Target, a type II toxin-antitoxin system mRNA interferase toxin of the RelE/StbE family from Lactobacillus crispatus: MKRRELRYEEACKKDLKFLSKVDRTIITDVKAAVDILLDYELLPDEYKDHPLQRLYSGYNDFHVRDPEKGEKPDDKNDVVIYKLQNSGKKLLLVRVGSHLKLFHDQYSSK

Starting antibody Fv, with heavy (H:) and light (L:) chains each numbered sequentially: VH: QVQLKESGPGLVAPSQSLSITCTVSGFSLTVFAVNWIRQPPGKGLEWLGMIGGGRYKEYNSALKSRLSITKDNSKSQVFLKMNSLQTDDTARYYCARGKTPKLSARRLAYWGQGTLVTVSA VL: DIQMTQTTSSLSASLGDRVTISCRASHDIFKKLNWYQQKPDGTLKLLIYYTSNLASGVPSRFSGSGSGTDYSLTISNLEQEDVATYFCQQGSSYPATFGGGTKLEIK

Predicted structure:
Amino acid sequence: MKRRELRYEEACKKDLKFLSKVDRTIITDVKAAVDILLDYELLPDEYKDHPLQRLYSGYNDFHVRDPEKGEKPDDKNDVVIYKLQNSGKKLLLVRVGSHLKLFHDQYSSK
Amino acid sequence: QVQLKESGPGLVAPSQSLSITCTVSGFSLTVFAVNWIRQPPGKGLEWLGMIGGGRYKEYNSALKSRLSITKDNSKSQVFLKMNSLQTDDTARYYCARGKTPKLSARRLAYWGQGTLVTVSA
Amino acid sequence: DIQMTQTTSSLSASLGDRVTISCRASHDIFKKLNWYQQKPDGTLKLLIYYTSNLASGVPSRFSGSGSGTDYSLTISNLEQEDVATYFCQQGSSYPATFGGGTKLEIK
């Protein structure tokens, strides 16, 4: 498979700028996972990559971190939202953040 | 069964290059990252770098100009190259794998036995 | 880079003792602190991850605690097989730095 071209939505650029100041530990985790998607069809199962519902057809989300004891799930910055474009030749990063921040606005799971 | 095994040259002259191979089994290099760590005799552990399931790499910043980590997924081998060796590069070199494919917390659950490399004229 | 410090380089104790090994980070590591055991023959194994979780097969006499920059490993009811060097390691950022190690001996 040919390596995909990476693109960023403006919202994702803002998310990454914010995270670099307040939770930079996620940045390398995101980079490593995205790099796999740039070269391969699928992420490892542990990332729980899945499509979002029909209103948001073509968007997927996955999780770059495992749950840890004592972490508040809604505040954990572990979600990446992406979309494949141009028949999978391009990978668009849409958002990066916590479940709370990203899903208060209407992304559905499942 | 997850296994890692290092194979290196044993003795290397100063100013030469070090090449070490980590041969793995029981898991795929397209999924898991492999890390390199060294331990000089009588001293502590120094993390050298890693290569992920894709092409993502990180290196120890103090050594980055001298290090190269590559892999061959089909042969289940990871390669460490270090240039411009000095006597203080004498160490036991280990490869190690994390518990999960994810890089978070960098917890190294599986280790090779290590291979001794001596840098001496 | 985040520096990890184990101020005690060597520790001597008796069988059945309770020992505590300290580890300090130069920056907050958000509980991403792991402990490794290195046996005298050089073999390494993960003991504790994320401050307090026991790795597979590790006896419950091992425990870990801490937050922020200050962390510790406790070994209760010390046994002969616990003769080893213990390293802390931060998993918060690259490079994944280790403490200098604490060598545990039994008198």
């Amino acid at each position: 498979m040919k390596r995909r071209e990476l693109r960023y939505e403006e919202a994702c650029k803002k998310d990454l700028k914010f995270l670099s100041k307040v939770d930079r530990t996620i940045i390398t985790d995101v980079k490593a996972a995205v790099d796999i998607l740039l070269d391969y069809e699928l992420l490892p199962d542990e990332y729980k990559d899945h499509p979002l519902q029909r209103l948001y057809s073509g968007y997927n989300d996955f999780h770059v971190r495992d749950p840890e004891k004592g972490e508040k799930p809604d505040d954990k910055n572990d979600v990446v939202i992406y979309k494949l474009q141009n028949s999978g030749k391009k990978l668009l990063l849409v958002r990066v953040g916590s479940h709370l921040k990203l899903f208060h606005d209407q992304y559905s799971s499942k | 069964q997850v296994q890692l095994k290092e194979s290196g040259p044993g003795l290397v002259a100063p100013s030469q290059s070090l090449s070490i191979t980590c041969t793995v089994s029981g898991f795929s290099l397209t999924v898991f990252a492999v890390n390199w760590i060294r331990q000089p005799p009588g001293k502590g552990l120094e993390w050298l770098g890693m290569i992920g399931g894709g092409r993502y790499k990180e290196y120890n910043s103090a050594l980055k100009s001298r290090l190269s980590i590559t892999k061959d997924n089909s042969k289940s081998q990871v390669f460490l190259k270090m240039n411009s060796l000095q006597t203080d590069d004498t160490a036991r070199y280990y490869c190690a794998r994390g518990k999960t494919p994810k890089l978070s917390a960098r917890r190294l659950a599986y280790w090779g036995q290590g291979t001794l490399v001596t840098v001496s004229a | 880079d985040i520096q990890m410090t184990q101020t005690t380089s060597s520790l001597s104790a008796s069988l059945g003792d309770r020992v505590t090994i300290s580890c300090r980070a130069s920056h907050d590591i958000f509980k991403k602190l792991n402990w490794y055991q290195q046996k005298p023959d050089g073999t390494l194994k993960l003991l504790i991850y994320y401050t307090s979780n026991l790795a597979s097969g590790v006896p419950s006499r091992f425990s870990g605690s801490g937050s922020g920059t200050d962390y510790s490993l406790t070994i209760s009811n010390l046994e002969q097989e616990d003769v080893a060097t213990y390293f802390c390691q931060q998993g918060s950022s690259y490079p994944a730095t280790f403490g200098g190690g604490t060598k545990l001996e039994i008198k």

All structures and outcomes here come from computed predictions rather than measurements.

## Variant 1

H:Gly53 grazes target Ile36 and Tyr40, H:Arg107 forms a salt bridge with target Glu68, and L:Tyr94 rests against target Thr28. What do H:Gly53Leu, H:Arg107Thr and L:Tyr94Phe do together?

Prediction: The variant scores far below the start, which remains the working design. H:Thr107 and L:Phe94 make no lasting contact, and H:Leu53 only skims the surface. Losing the salt bridge probably contributes.

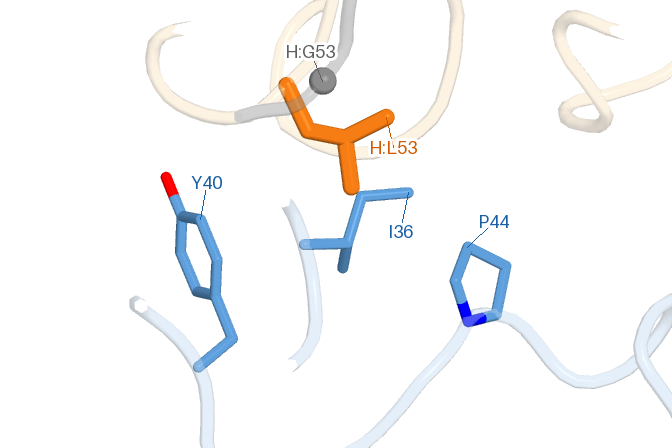
H:Gly53Leu beside target Ile36, Tyr40 and Pro44, with the old residue gray, the new orange and the target blue. In every panel, a dashed line is a polar contact in that particular model; the text counts only contacts that most of the models share.

## Variant 2

H:Gly54 brushes target Asp35, Ile36 and Tyr40, while H:Pro101 lies against target Pro44 and Glu46. How do H:Gly54Tyr and H:Pro101Leu fare?

Prediction: They score far below the working design. No reliable pose emerges, though replacing a flexible glycine and a rigid proline may distort both loops.

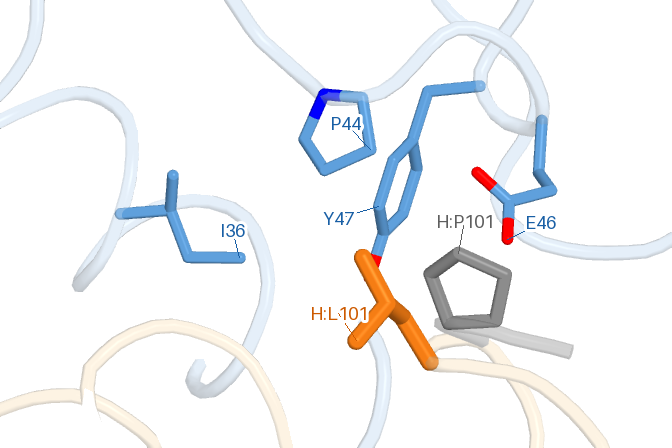
H:Pro101Leu with target Pro44, Glu46 and Tyr47.

## Variant 3

What if the same two residues undergo H:Gly54His and H:Pro101Lys?

Prediction: This pair scores below the working design. The pose shifts: H:His54 meets target Ile36, H:Lys101 hardly reaches Glu46, and CDR-H1 loses its packing against Tyr40 and Pro44. New CDR-H3 contacts apparently do not compensate.

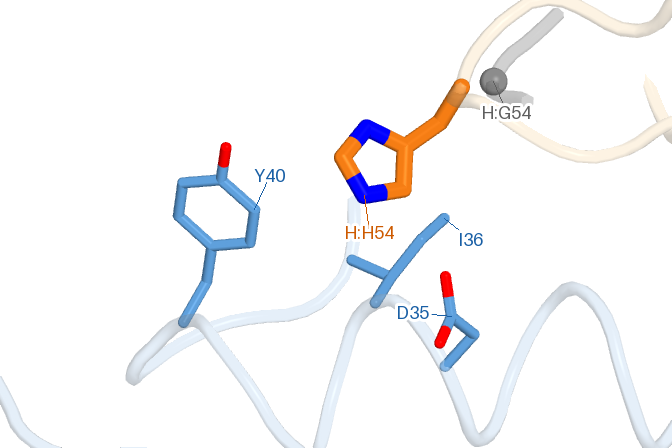
H:Gly54His near target Asp35, Ile36 and Tyr40, with the old binder overlaid on the new pose.

## Variant 4

H:Tyr56 lies along target helix residues Lys31, Ala32 and Asp35, its backbone hydrogen-bonding to Asp35. H:Thr30 touches target Tyr40, and L:Tyr50 touches Glu68. What follows from H:Thr30Trp, H:Tyr56Arg and L:Tyr50Gly?

Prediction: The result scores far below the working design and has no dependable pose. Removing two aromatic contacts is a plausible cause.

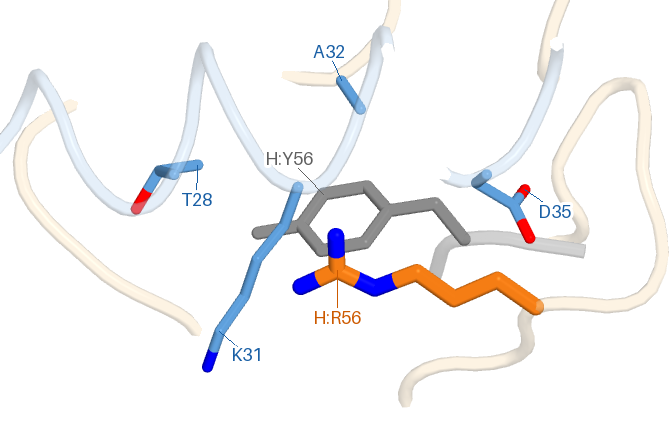
H:Tyr56Arg with target Lys31, Ala32 and Asp35.

## Variant 5

L:Asn53 skims target Glu68 and Lys69, and L:Tyr94 contacts Thr28. Where do L:Asn53Ile and L:Tyr94Lys land?

Prediction: They score below the working design. L:Ile53 stays peripheral, and L:Lys94 only grazes target Thr25. H:Lys102 also lets go of target Arg65, but other contacts appear, leaving the cause unclear.

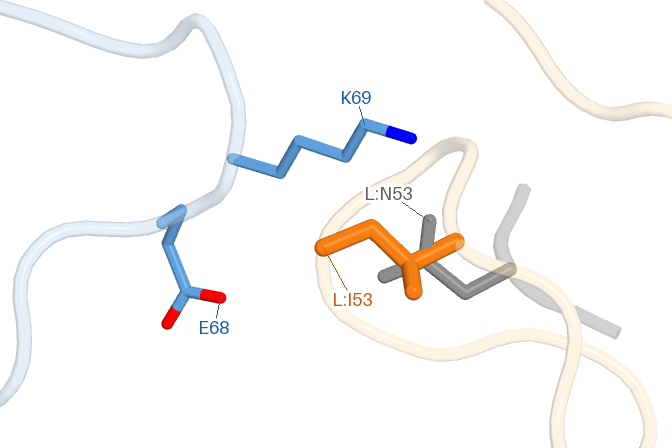
L:Asn53Ile beside target Glu68 and Lys69.

## Variant 6

H:Arg55 pairs with target Asp39, sits near the like-charged Arg3 and bonds through its backbone to Asp35. Next to it, H:Tyr56 covers the helix. What comes of H:Arg55Gln and H:Tyr56Ile?

Prediction: The working design scores above this variant. Both backbone bonds to target Asp35 survive, and H:Ile56 contacts Thr28, Lys31 and Ala32. The likely costs are the lost salt bridge and the missing ring against Asp35.

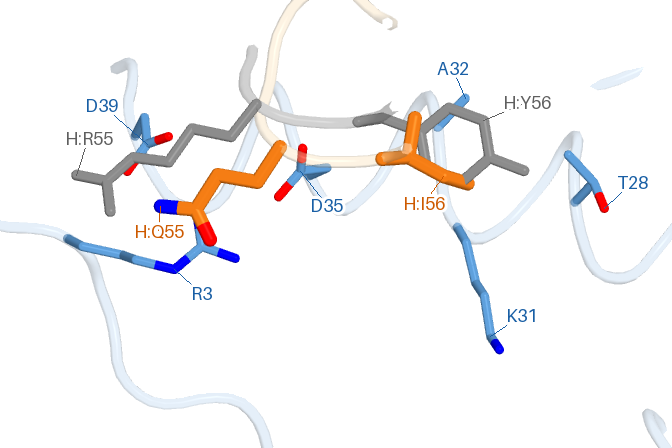
H:Arg55Gln and H:Tyr56Ile with target Arg3, Lys31, Asp35 and Asp39.

## Variant 7

H:Gly54 lightly touches the helix on which H:Tyr56 rests. How does H:Gly54Ser with H:Tyr56Gln compare?

Prediction: It scores far below the working design. H:Ser54 bonds to the backbone of target Asp35. H:Gln56 keeps its packing partners but loses its backbone bond, and CDR-H3 gives up contacts with target Ala32 and Arg65. Flexible, polar glutamine may be a poor substitute for a broad ring.

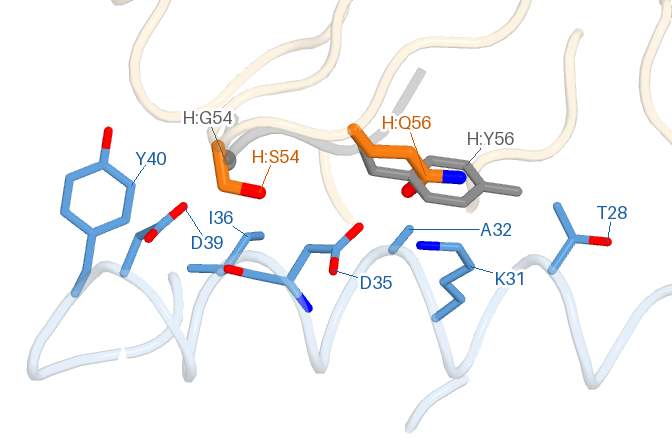
H:Gly54Ser and H:Tyr56Gln with target Lys31, Ala32, Asp35 and Asp39.

## Variant 8

H:Gly54 has only glancing contacts, L:Lys31 has no steady ones, and L:Tyr50 leans on target Glu68. What about H:Gly54Ser, L:Lys31Asn and L:Tyr50Phe?

Prediction: This variant scores above the working design and replaces it, so all three substitutions carry forward. H:Ser54 fits against target Asp35, Asp39 and Tyr40 and hydrogen-bonds to Asp39. L:Phe50 spans target Glu68 and Glu71, while L:Lys32 gains a salt bridge to Asp23.

A small hydroxyl group suits a neighboring carboxylate, although no substitution is isolated here. Serine also appears in variant 7, which points suspicion there toward H:Tyr56Gln.

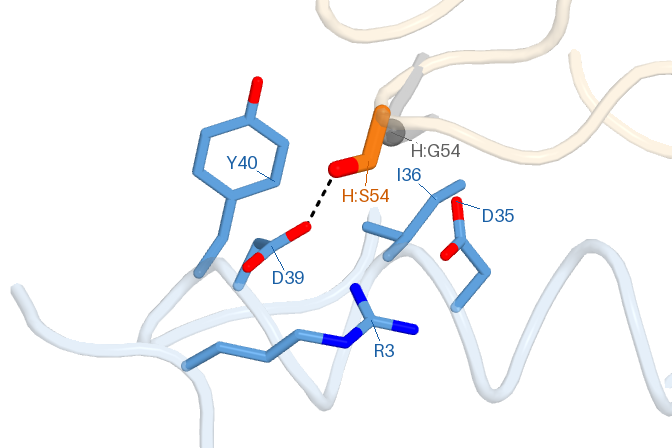
H:Gly54Ser beside target Asp35, Asp39 and Tyr40.

## Variant 9

H:Ser54 now bonds to target Asp39, H:Tyr56 still covers the helix, and H:Ala105 brushes Glu68. What happens with H:Ser54Tyr, H:Tyr56Arg and H:Ala105Gly?

Prediction: The trio scores far below the working design. H:Arg56 finds a salt bridge with target Asp29, but H:Tyr54 and H:Gly105 hold no contact, and CDR-H1 loses Tyr40 and Pro44. A new charge pair seemingly cannot replace the fit around Asp35.

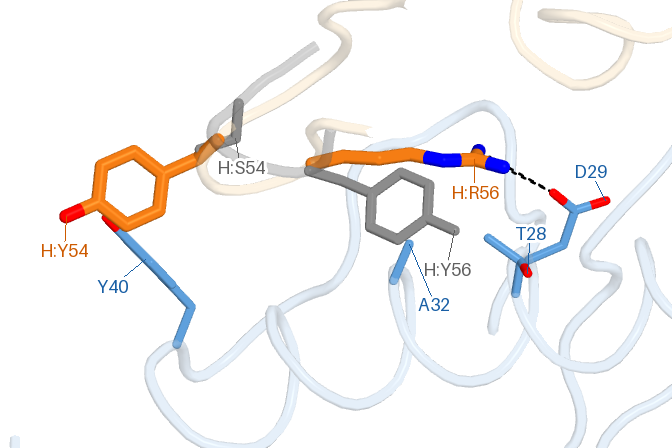
H:Ser54Tyr and H:Tyr56Arg with target Asp29, Ala32 and Tyr40, the old binder overlaid on the new pose.

## Variant 10

L:Asn53 grazes target Glu68 and Lys69, as L:Ser93 does Thr25. What is the effect of L:Asn53Ser and L:Ser93Ala?

Prediction: The variant scores about level with the working design, which is retained. L:Ser53 falls out of contact and L:Ala93 still skims target Thr25, suggesting that neither original side chain contributes much.

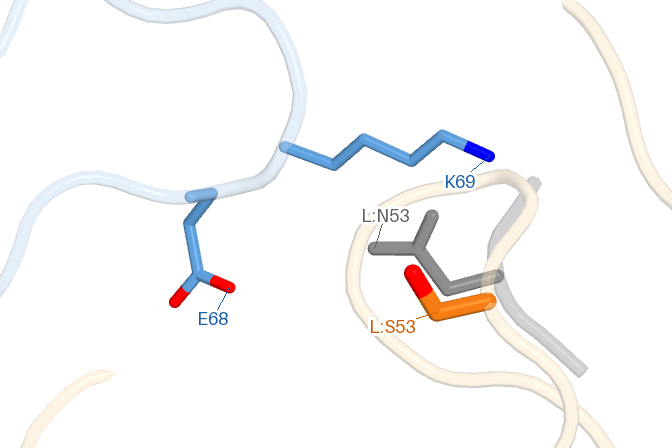
L:Asn53Ser near target Glu68 and Lys69.

## Variant 11

H:Arg55 pairs with target Asp39, and both it and H:Tyr56 bond through their backbones to Asp35. How do H:Arg55Asn and H:Tyr56Arg perform?

Prediction: They score far below the working design, without a trustworthy pose. Moving the positive charge along by one residue probably sacrifices both the salt bridge and the aromatic packing.

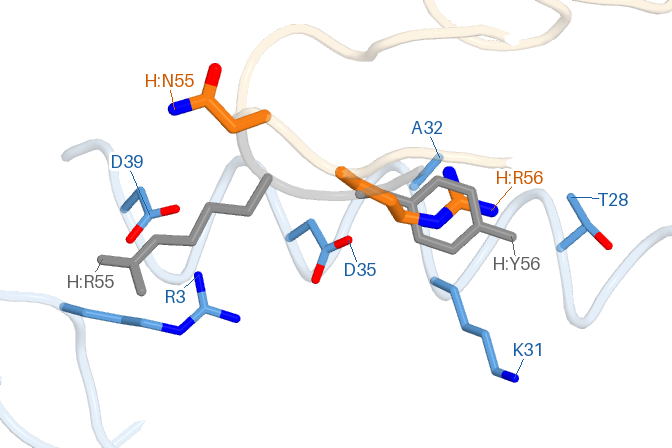
H:Arg55Asn and H:Tyr56Arg with target Arg3, Lys31, Asp35 and Asp39.

## Variant 12

H:Ser54 bonds to target Asp39, and L:Phe50 lies across Glu68 and Glu71. What do H:Ser54Lys and L:Phe50His bring to these acidic patches?

Prediction: The pair scores far below the working design and cannot be placed with confidence. Despite its complementary charge, lysine may be too large at H:54, as tyrosine and histidine may be.

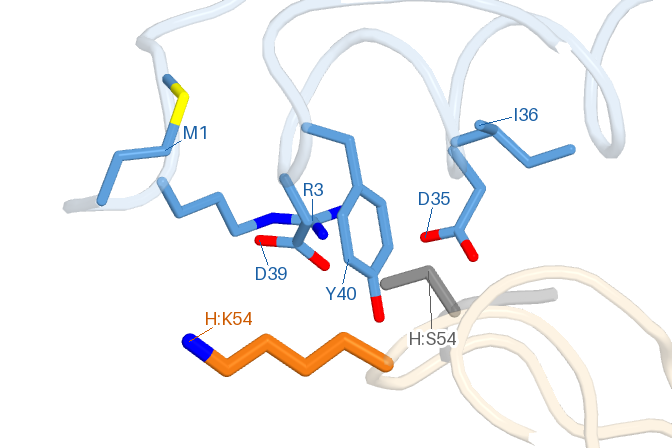
H:Ser54Lys with target Arg3, Asp35, Asp39 and Tyr40.

## Variant 13

H:Lys102 bonds to the backbones of target Glu46 and His63 and pairs with Asp66, while L:Phe50 touches Glu68 and Glu71. Where do H:Lys102Trp and L:Phe50Lys lead?

Prediction: This combination scores far below the working design. H:Trp102 packs widely, including against target Tyr47, His63 and Asp66, but makes none of lysine's polar bonds. L:Lys50 has no stable partner. Bulk probably cannot replace an ammonium group held by backbone oxygens and a carboxylate, though the lost light-chain ring may matter too.

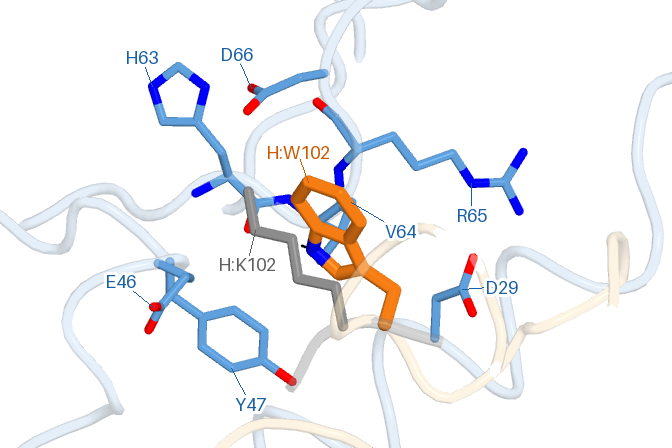
H:Lys102Trp among target Glu46, Tyr47, His63 and Asp66.

## Variant 14

H:Val31 rests on target Pro44, and L:Tyr94 on Thr28. What results from H:Val31Pro and L:Tyr94Gln?

Prediction: Scoring above the working design, this variant takes its place. H:Pro31 only brushes target Ile36 and Pro44, while L:Gln94 keeps the Thr28 contact. H:Glu58 now hydrogen-bonds to Thr28 in place of H:Arg106, the H:Ser54 backbone bonds to Asp35, and H:Thr100 meets Glu46, though some Tyr40 contacts vanish. The gain may therefore come indirectly, through small adjustments across the interface.

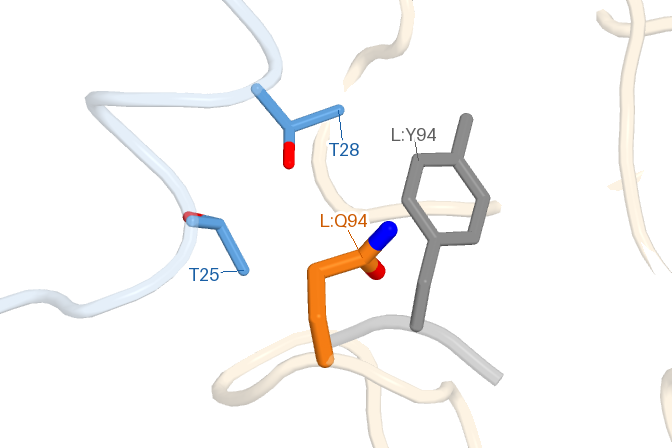
L:Tyr94Gln beside target Thr25 and Thr28.

## Variant 15

H:Lys57 has no steady target contact, and L:Gln94 touches target Thr28. How do H:Lys57Thr and L:Gln94Ser compare?

Prediction: They score roughly even with the working design and are not kept. H:Thr57 remains uninvolved, and L:Ser94 merely grazes target Thr25. H:Tyr56 picks up Thr28, perhaps offsetting the loss.

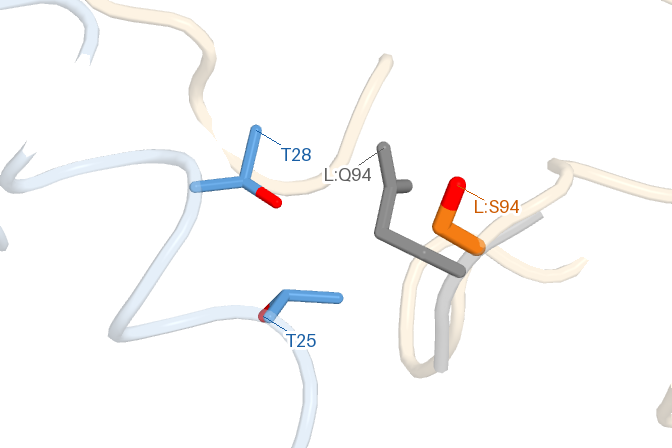
L:Gln94Ser beside target Thr25 and Thr28.

## What the target wants

Variant 14 is the best design overall, scoring above the start with a confidently predicted interface. It carries H:Val31Pro, H:Gly54Ser, L:Lys31Asn, L:Tyr50Phe and L:Tyr94Gln.

Final sequence: VH: QVQLKESGPGLVAPSQSLSITCTVSGFSLTPFAVNWIRQPPGKGLEWLGMIGGSRYKEYNSALKSRLSITKDNSKSQVFLKMNSLQTDDTARYYCARGKTPKLSARRLAYWGQGTLVTVSA VL: DIQMTQTTSSLSASLGDRVTISCRASHDIFNKLNWYQQKPDGTLKLLIYFTSNLASGVPSRFSGSGSGTDYSLTISNLEQEDVATYFCQQGSSQPATFGGGTKLEIK

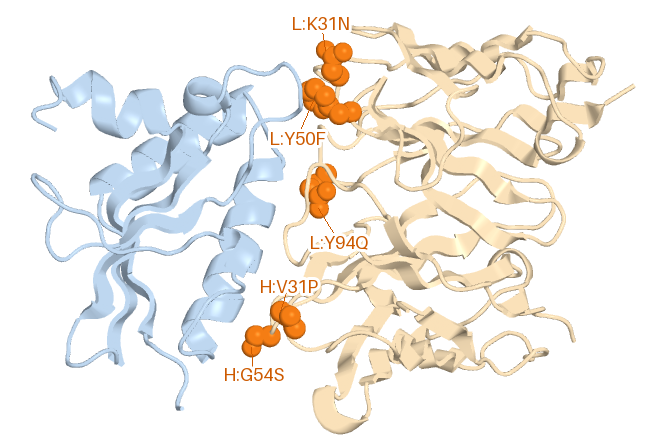
The final complex, with the target pale blue, the binder pale orange and the substituted side chains as orange spheres.

Because substitutions always come in groups, preferences at single positions are inferences. Along the target helix from Lys31 to Asp39, the predictions favor a small hydrogen-bonding serine at H:54, arginine at H:55 for Asp39, and tyrosine at H:56, with this loop's backbone bonded to Asp35.

In CDR-H3, they favor H:Pro101 against target Pro44 and Glu46, and positive charges facing target acids: H:Lys102 with Asp66, H:Arg106 with Asp29 and H:Arg107 with Glu68. The light chain adds L:Lys32 opposite target Asp23 and a phenyl ring at L:50 across Glu68 and Glu71.

Small replacements appear tolerated at H:57, L:53, L:93 and L:94. The predictions disfavor variants that put bulk at H:54, replace H:Tyr56 or H:Pro101, remove the six-membered ring at L:50, or give up the salt bridges of H:Arg55, H:Lys102 or H:Arg107.